# Fitting a helical minibinder to an NYN domain-containing protein

The target, an NYN domain-containing protein from unclassified Verrucomicrobiota, posed a problem of mixed chemistry. Its largely helical site placed valine and leucine among arginines and aspartates, so a binder had to cover nonpolar surface while accommodating both kinds of charge.

Target sequence: MRYEAAHLLVDGYSIIYAWPPLRAALRRNLEGARDRLVAALTPIQDATGIRVTIVFDSRHGSRVSAGELPAGVDVVFTRKGMTADGWIERVVARAGTPAQFLAATNDHAEATMVRSLGGQVITAEELQDWLESETDAVRRTVVRLRENDHERFLRGDG

Starting binder, 72 residues: PMTQEEIEREAKFLVNVIKELKKEGNSRLIIAVLRFLKREMIKKGLRETWREIVDIAIKRYPKYAPELALVQ

This is the structural model for those sequences.
């Protein structure tokens, strides 16, 4: 497993601005960009079992219309007066085991603070690479299972 | 479009995915793989066919209904 964490905390808008397709979607519809981010991050939880919490401040709206979220994936909208980075830092600071948290952000001040609190940090680029790696691993598993099934069919094992 | 024979073969494949990943100790990958297969079918415009495949898999192999229900 690439990262030893139990819980991924995502600074939602930091990642949306860093990923060109999501940044472009943001210009059209804030809620749609948030929905796309949630959908894009679900494969991490499926593949690794790591909990995912995606944090947005509420200044630009407070809805995700993507329907029911899978188990282990959650969205938080902060209260007025609390930024997404403030919320993440508070969670890490209050933890008995801060190292369980992996924060995804491109904000250098946020990253420095999370690390000083004992948490782990990845950039938007590192998160994208991790997601692609997990997606590739799933695809290779599917190819292998298809090959096994084809061989079973050729032998007549059904 | 898929034939009835192809649909039934795919339904058995979904069950074999669950069985093989459990045997390998990779149970955490079951939902990821099944969701990947669903996404690939939807990209091909085969959403209704996916539903039929899963329904047949649940009907014929009810032991695996918990996993299969999550990807209907």
């Amino acid at each position: 497993m690439r990262y030893e964490a139990a819980h991924l905390l995502v600074d939602g808008y930091s990642i949306i601005y860093a990923w060109p397709p999501l940044r472009a979607a943001l210009r059209r519809n804030l809620e749609g960009a948030r929905d796309r981010l949630v959908a894009a991050l679900t494969p991490i939880q499926d593949a690794t079992g790591i909990r995912v919490t995606i944090v947005f401040d509420s200044r630009h709206g407070s809805r995700v219309s993507a329907g029911e979220l899978p188990a282990g994936v959650d969205v938080v909208f902060t209260r007025k007066g609390m930024t997404a980075d403030g919320w993440i830092e508070r969670v890490v600071a209050r933890a008995g085991t801060p190292a369980q948290f992996l924060a995804a952000t491109n904000d250098h001040a946020e990253a420095t603070m999370v690390r000083s609190l004992g948490g782990q940090v990845i950039t938007a680029e590192e998160l994208q690479d991790w997601l692609e790696s997990e997606t590739d691993a799933v695809r290779r598993t599917v190819v292998r299972l298809r090959e096994n099934d084809h061989e079973r069919f050729l032998r007549g094992d059904g | 479009p898929m034939t009835q024979e192809e649909i039934e073969r795919e339904a058995k494949f979904l069950v074999n995915v669950i069985k093989e990943l459990k045997k390998e100790g990779n149970s955490r990958l079951i939902i990821a793989v099944l969701r990947f297969l669903k996404r690939e079918m939807i990209k091909k415009g085969l959403r209704e066919t996916w539903r039929e495949i899963v329904d047949i898999a649940i009907k014929r192999y009810p032991k695996y209904a918990p996993e299969l229900a999550l990807v209907q």

All structures and outcomes here were predicted, with no measured affinities behind them. Each step altered the best binder so far, the incumbent, whose first two helices faced the site. Residues belong to the binder unless marked as the target's.

## Step 1: glutamate 10 to methionine, leucine 21 to phenylalanine

In helix 1, Glu10 formed a salt bridge with target Arg146, and Leu21 lay against target Leu145. The variant was expected to be a weaker binder. Phe21 still reached Leu145, but Met10 found no steady partner and Glu24 lost its bridge to target Arg144. Losing these charge pairs probably outweighed a new hydrogen bond from Asn16 to target Asp149.

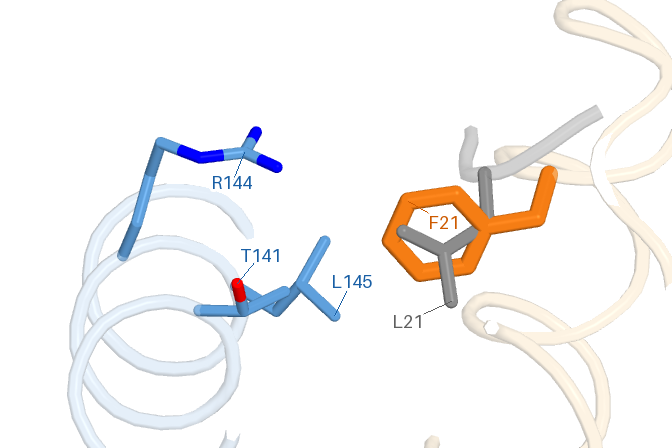
Leucine 21 to phenylalanine near target Thr141, Arg144 and Leu145, with the old side chain gray, the new orange and the target blue. Only one of the repeated predictions is pictured each time, with dashes for its possible hydrogen bonds; the text goes by what most predictions agree on, which may be fewer bonds.

## Step 2: arginine 9 to tryptophan, lysine 12 to leucine

Arg9 rested on target Phe153, while Lys12 hydrogen-bonded to the backbone of target Gly158. The modelled interface held about level. Trp9 kept the Phe153 contact, Leu12 had no steady partner, and Asn16 again bonded to target Asp149, suggesting that the lysine's bond was replaceable. The starting design stayed.

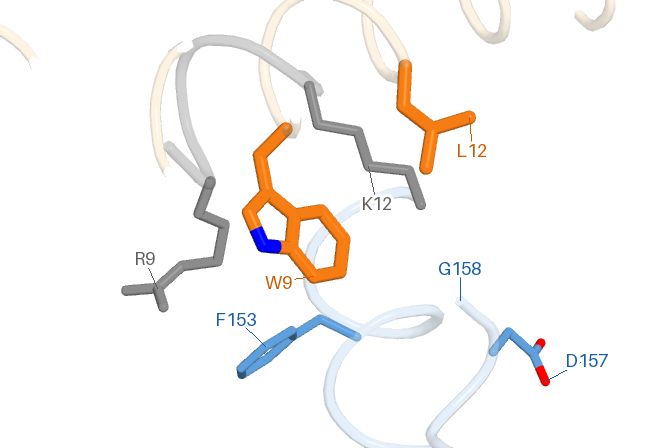
Arginine 9 to tryptophan and lysine 12 to leucine, near target Phe153 and Gly158.

## Step 3: phenylalanine 13 to threonine, asparagine 16 to glutamine, arginine 28 to histidine, valine 33 to isoleucine

Phe13 covered target Leu145, Arg146 and Asp149, and Asn16 grazed target Asp149 and Arg152. In helix 2, Arg28 hydrogen-bonded to the backbone of target Ala47, and Val33 touched target Thr141 and Val142. The modelled interface deteriorated sharply. The binder shifted, bringing Thr13 onto target Phe153; Gln16 and His28 were disengaged, while Ile33 kept valine's partners. Losing the broad aromatic ring plausibly loosened helix 1.

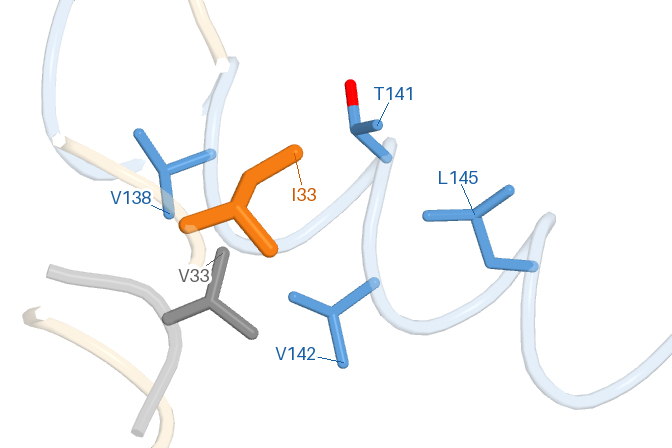
Valine 33 to isoleucine, near target Thr141 and Val142.

## Step 4: phenylalanine 13 to aspartate, glutamate 20 to tyrosine, alanine 32 to phenylalanine, arginine 35 to aspartate

Besides Phe13, this changed Glu20, which engaged target Leu145, Asn148 and Arg152; Ala32, against target Asp46 and Ala47; and Arg35, salt-bridged to Asp46. A much weaker binder was expected, with no reliable placement. Both new aspartates would have faced target aspartates, making repulsion one possible cause.

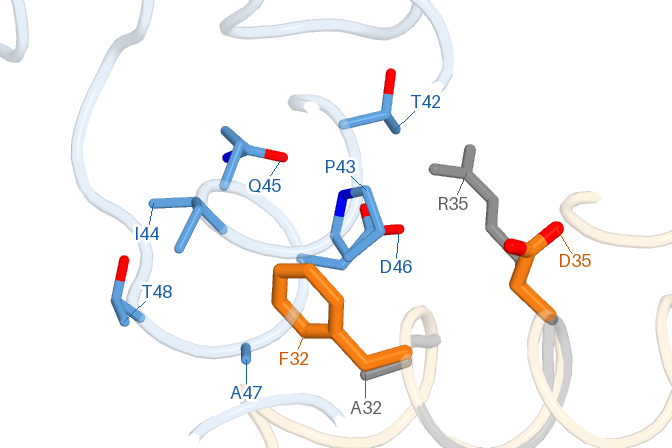
Alanine 32 to phenylalanine and arginine 35 to aspartate, overlaid on the earlier pose near target Asp46 and Ala47.

## Step 5: arginine 9 to valine, phenylalanine 13 to glutamine, arginine 35 to phenylalanine, phenylalanine 36 to tryptophan

Arg9, Phe13 and Arg35 held the contacts already described, and Phe36 sat against target Val138, Arg139 and Val142. The modelled interface deteriorated severely, leaving the binder's position uncertain. Both helices had been disturbed, so no single substitution could be blamed.

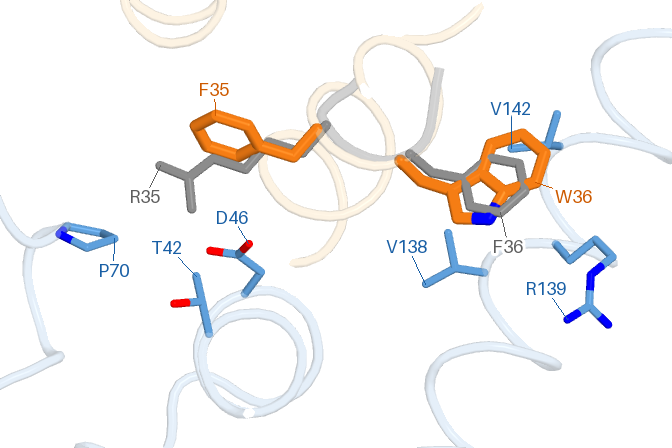
Phenylalanine 36 to tryptophan and arginine 35 to phenylalanine, overlaid on the earlier pose near target Asp46, Val138 and Val142.

## Step 6: phenylalanine 13 to isoleucine, alanine 32 to isoleucine

Phe13 lay over target Leu145 and its neighbors, and Ala32 close against target Asp46 and Ala47. This pair was expected to bind far more weakly, and no dependable pose emerged. Branched isoleucine may have covered too little at one position or crowded the other.

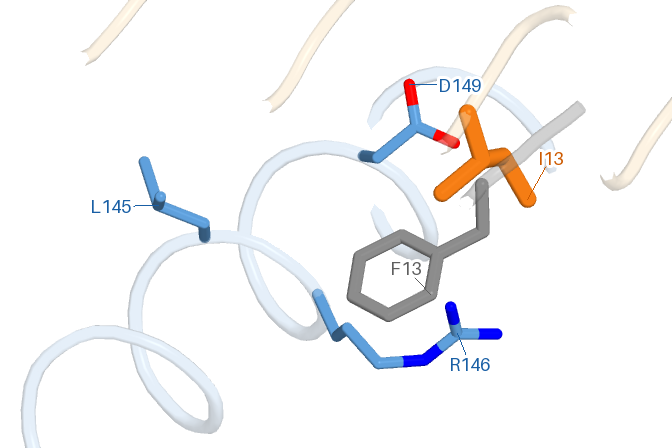
Phenylalanine 13 to isoleucine, near target Leu145, Arg146 and Asp149.

## Step 7: glutamate 10 to threonine, phenylalanine 13 to leucine, glutamate 24 to leucine, leucine 37 to methionine

The glutamates paired with target Arg146 and Arg144, on either side of the Phe13 contact; Leu37 only brushed target Val142 and Arg146. The modelled interface deteriorated greatly and could not be placed confidently. Removing the ring along with both charges probably left helix 1 poorly anchored.

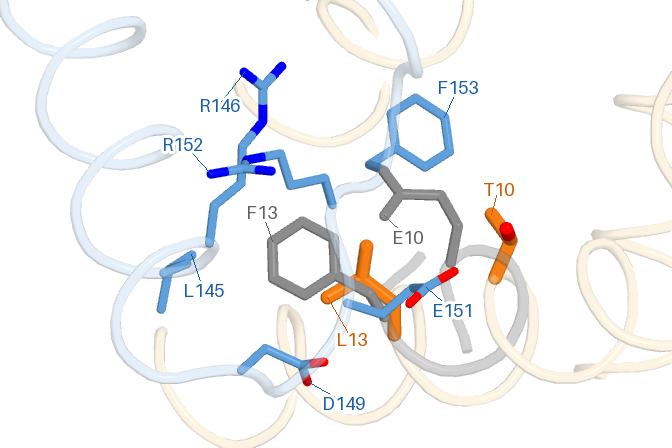
Phenylalanine 13 to leucine and glutamate 10 to threonine, near target Leu145 and Arg146.

## Step 8: lysine 12 to arginine, phenylalanine 13 to glutamine

Lys12 reached target Gly158, and Phe13 spanned target Leu145, Arg146 and Asp149. A weaker binder was expected. In the shifted pose, Arg12 had no steady contact and Gln13 merely skimmed Asp149. Since step 2 had tolerated replacing Lys12, the missing ring was the likelier cause.

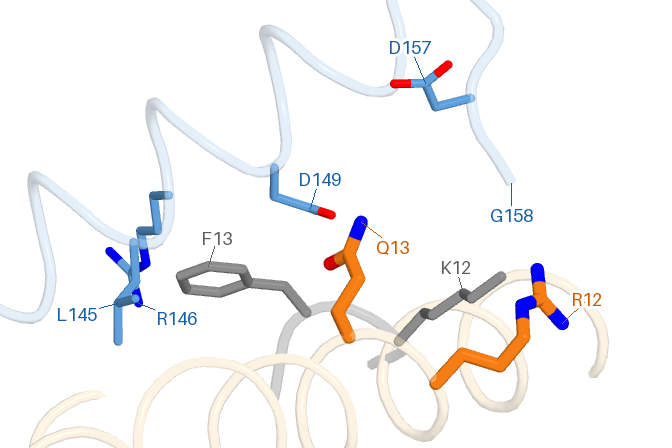
Phenylalanine 13 to glutamine and lysine 12 to arginine, near target Asp149 and Gly158.

## Step 9: phenylalanine 13 to lysine, arginine 35 to valine

These residues tied helix 1 to the target's Leu145 region and helix 2 to target Asp46. The modelled interface deteriorated badly, with no trustworthy pose. Lysine presumably could not replace a flat ring, and valine offered Asp46 no polar partner.

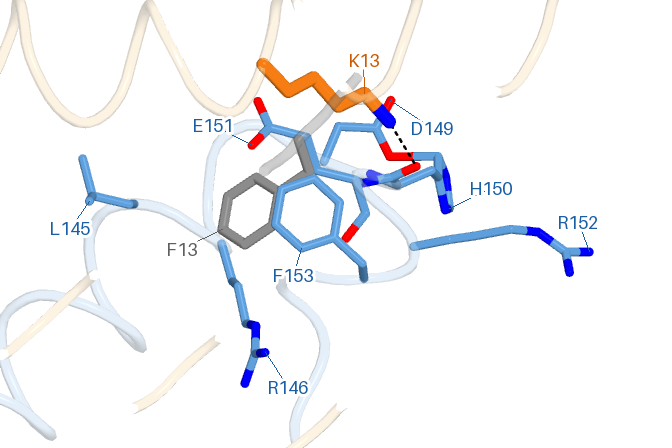
Phenylalanine 13 to lysine, near target Leu145, Arg146 and Asp149.

## Step 10: lysine 12 to aspartate, asparagine 16 to serine, glutamate 20 to alanine, serine 27 to tyrosine

Lys12 bonded to target Gly158, Asn16 grazed target Asp149 and Arg152, and Glu20 engaged target Leu145, Asn148 and Arg152. Ser27 had no steady partner. The variant was expected to be a stronger binder and became the incumbent, carrying all four substitutions forward.

The new residues did little directly: Ser16 brushed Asp149, Ala20 brushed Leu145, and the others made no steady contact. However, Arg28 now lay against target Ala47 and Thr48, and Arg39 against target Pro43. Smaller side chains on helix 1 may have let helix 2 settle, though no substitution was isolated.

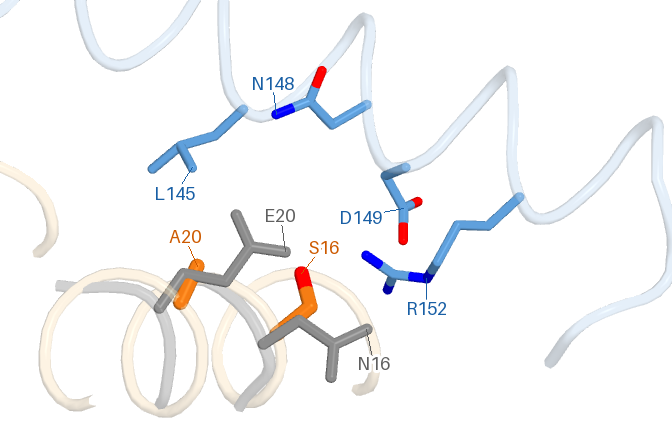
Glutamate 20 to alanine and asparagine 16 to serine, near target Leu145, Asp149 and Arg152.

## Step 11: glutamate 10 to glutamine, leucine 21 to glutamate, phenylalanine 36 to tyrosine, arginine 47 to tyrosine

Glu10 paired with target Arg146, Leu21 covered target Leu145, and Phe36 met target Val138, Arg139 and Val142; Arg47, in helix 3, had no steady contact. The modelled interface deteriorated markedly. Gln10 hydrogen-bonded to Arg146, Glu21 took over target Arg144 from Glu24, Tyr36 kept phenylalanine's partners, and Tyr47 stayed free. Adding polar groups beside nonpolar target surface may have been costly.

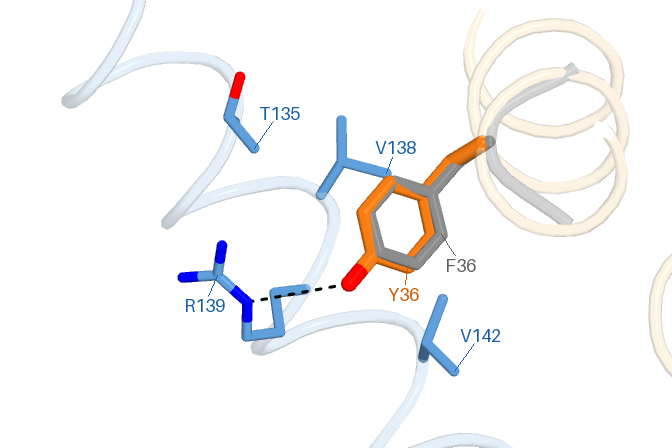
Phenylalanine 36 to tyrosine, near target Val138, Arg139 and Val142.

## Step 12: valine 17 to alanine, alanine 20 to glycine, valine 33 to isoleucine, arginine 47 to glycine

Val17 pressed on target Leu145, which Ala20 grazed; Val33 met target Thr141 and Val142, and Arg47 was unengaged. Expected binding was essentially unchanged, so the incumbent stayed. Ala17 only brushed Leu145, neither glycine made steady contact, and Leu29 left Thr141. Ile33 extended to Leu145, perhaps compensating.

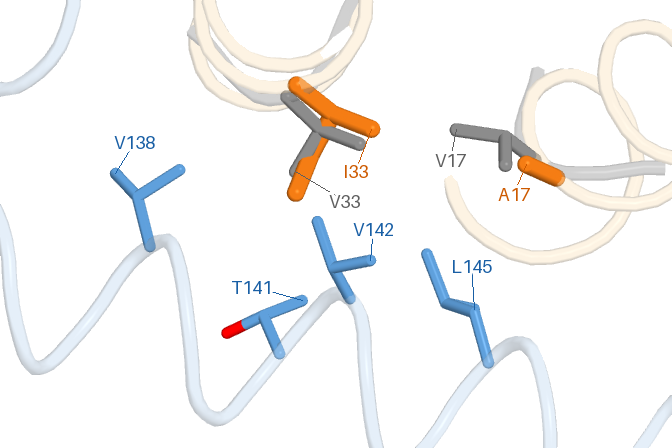
Valine 33 to isoleucine and valine 17 to alanine, near target Val142 and Leu145.

## Step 13: arginine 28 to tryptophan, leucine 37 to valine

Arg28 stretched along target Ala47, Thr48 and Gly49, while Leu37 touched target Val142. The result was expected to be a weaker binder. Val37 kept its contact, but Trp28 only grazed target Asp46, and Leu29 and Arg39 lost target Thr141 and Pro43. A rigid ring apparently could not follow the surface as arginine had.

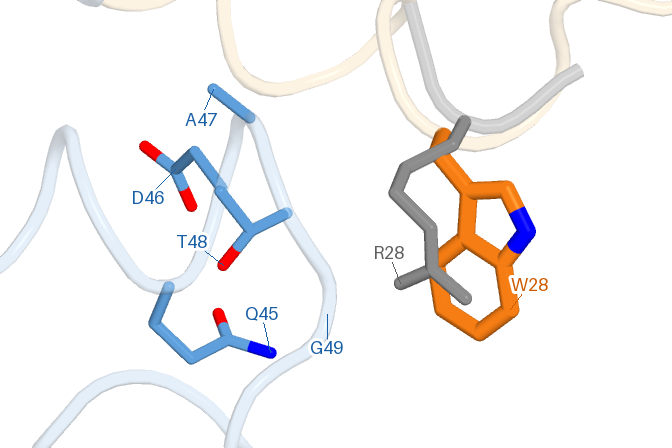
Arginine 28 to tryptophan, near target Asp46, Ala47, Thr48 and Gly49.

## Step 14: leucine 29 to alanine, alanine 32 to proline

Leu29 leaned on target Thr141, and Ala32 on target Asp46. The modelled interface deteriorated. Pro32 still met Asp46, but Ala29 fell short, Arg28 left target Ala47 and Thr48, and Val33 left target Val142. Proline, lacking a backbone hydrogen-bond donor, may have distorted helix 2.

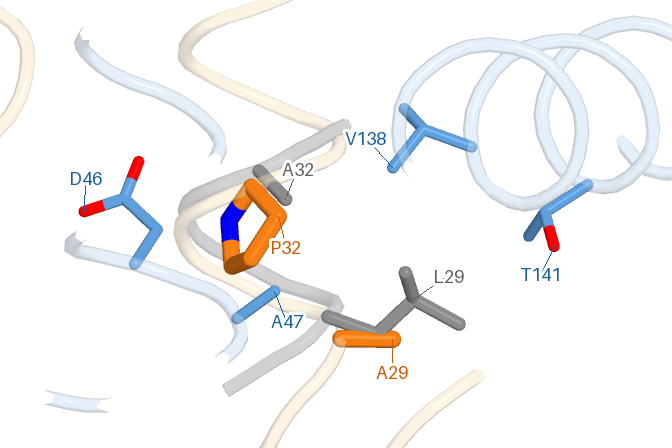
Alanine 32 to proline and leucine 29 to alanine, near target Asp46 and Thr141.

## Step 15: phenylalanine 13 to arginine, arginine 28 to lysine, leucine 29 to glutamate, arginine 35 to tyrosine

These residues had engaged, respectively, the target's Leu145 region, Ala47 to Gly49, Thr141 and Asp46. A far weaker binder was expected, and its pose was unresolved. Putting charges at two nonpolar contacts was one plausible cause.

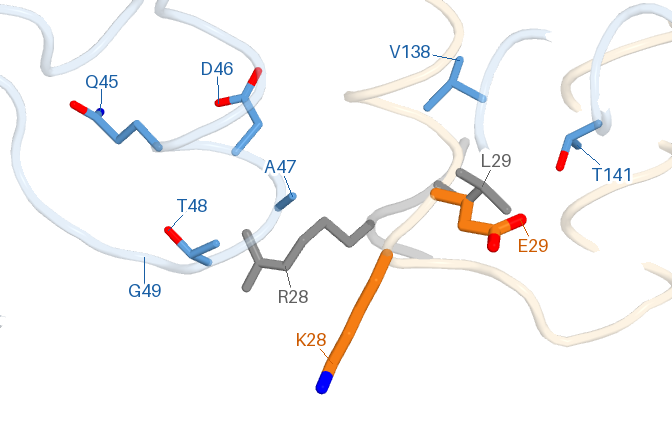
Arginine 28 to lysine and leucine 29 to glutamate, near target Ala47 and Thr141.

## Step 16: valine 17 to threonine, valine 33 to isoleucine, arginine 35 to leucine, leucine 37 to tryptophan

Val17 touched target Leu145, Val33 and Leu37 shared target Val142, and Arg35 paired with target Asp46. The modelled interface deteriorated steeply, without a credible pose. Ile33 had been tolerated in step 12, so suspicion fell more on the unpartnered Asp46 or the bulky tryptophan.

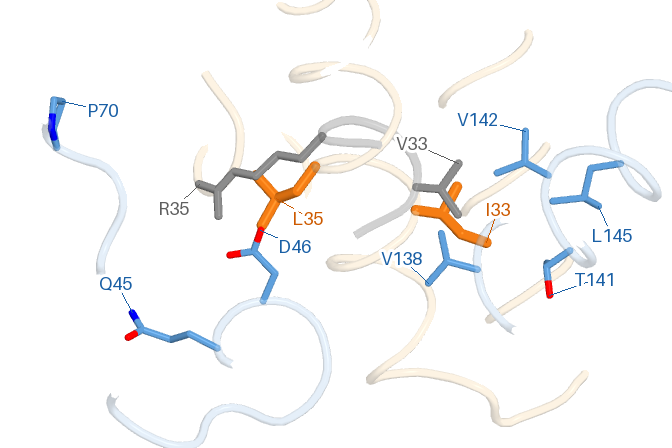
Valine 33 to isoleucine and arginine 35 to leucine, near target Val142 and Asp46.

## Step 17: valine 17 to alanine, arginine 35 to asparagine

Val17 rested on target Leu145, and Arg35 bridged to target Asp46. The modelled interface improved, and both substitutions entered the incumbent. Asn35 lay against Asp46 and hydrogen-bonded to it, while Ala17 only brushed Leu145 and Leu37 left target Val142. A short, neutral donor seemingly sufficed for Asp46, although the gain could not be assigned to either substitution alone.

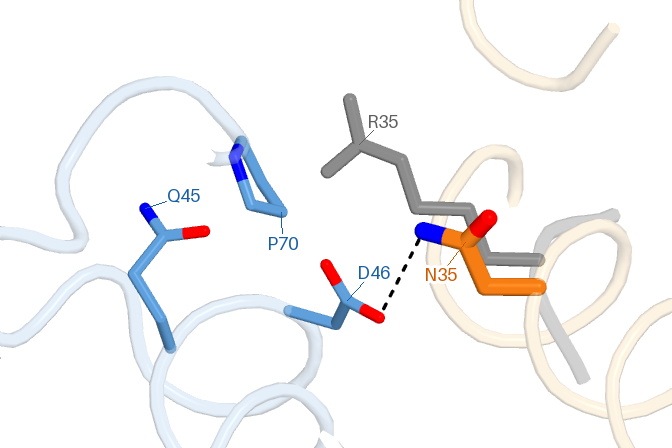
Arginine 35 to asparagine, near target Gln45 and Asp46.

## Step 18: alanine 17 to valine, phenylalanine 36 to leucine

Ala17 grazed target Leu145, and Phe36 covered target Val138, Arg139 and Val142. This variant was expected to be a weaker binder. Val17 regained Leu145 and Ala32 picked up Val138, but Leu36 no longer reached Val142. The smaller leucine probably underfilled that patch, though restoring valine may also have hurt.

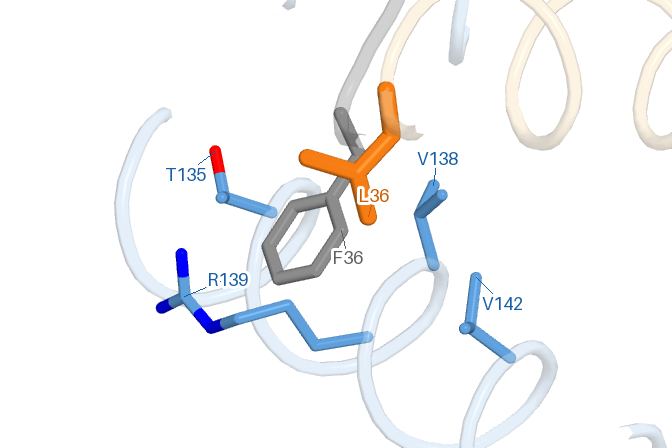
Phenylalanine 36 to leucine, near target Val138, Arg139 and Val142.

## What this target wants from a binder

The best design came from step 17. It carried Asp12, Ser16, Ala17, Ala20, Tyr27 and Asn35, had a confidently modelled interface, and was expected to be a much stronger binder than the start.

Final binder: PMTQEEIEREADFLVSAIKALKKEGNYRLIIAVLNFLKREMIKKGLRETWREIVDIAIKRYPKYAPELALVQ

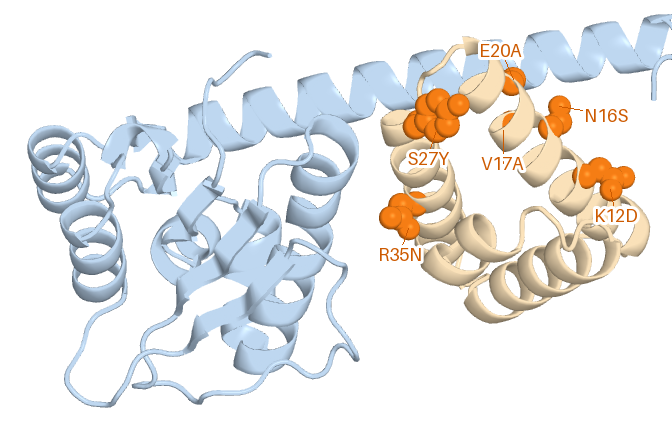
The final complex, with the target pale blue, the binder pale orange and side chains differing from the start as orange spheres.

The predictions favored two phenylalanines: Phe13 over target Leu145, Arg146 and Asp149, and Phe36 over target Val138, Arg139 and Val142. Every variant replacing either fared worse, though always with other substitutions present. Aliphatic Leu21, Leu29 and Val33 completed the cover of target Leu145, Thr141 and Val142.

Around that core, the predictions favored Glu10 and Glu24 opposite target Arg146 and Arg144, and flexible Arg28 along target Ala47 to Gly49. Small residues suited positions 16, 17, 20 and 32, with Ser16 ultimately hydrogen-bonding to target Asp149 and Arg152. Target Asp46 was best served by a hydrogen-bond donor, Asn35, alongside a salt bridge from Arg39.

The modelled results argued against acidic or hydrophobic residues at 35, bulk or proline at 32, rings at 28, and charges in place of the nonpolar core.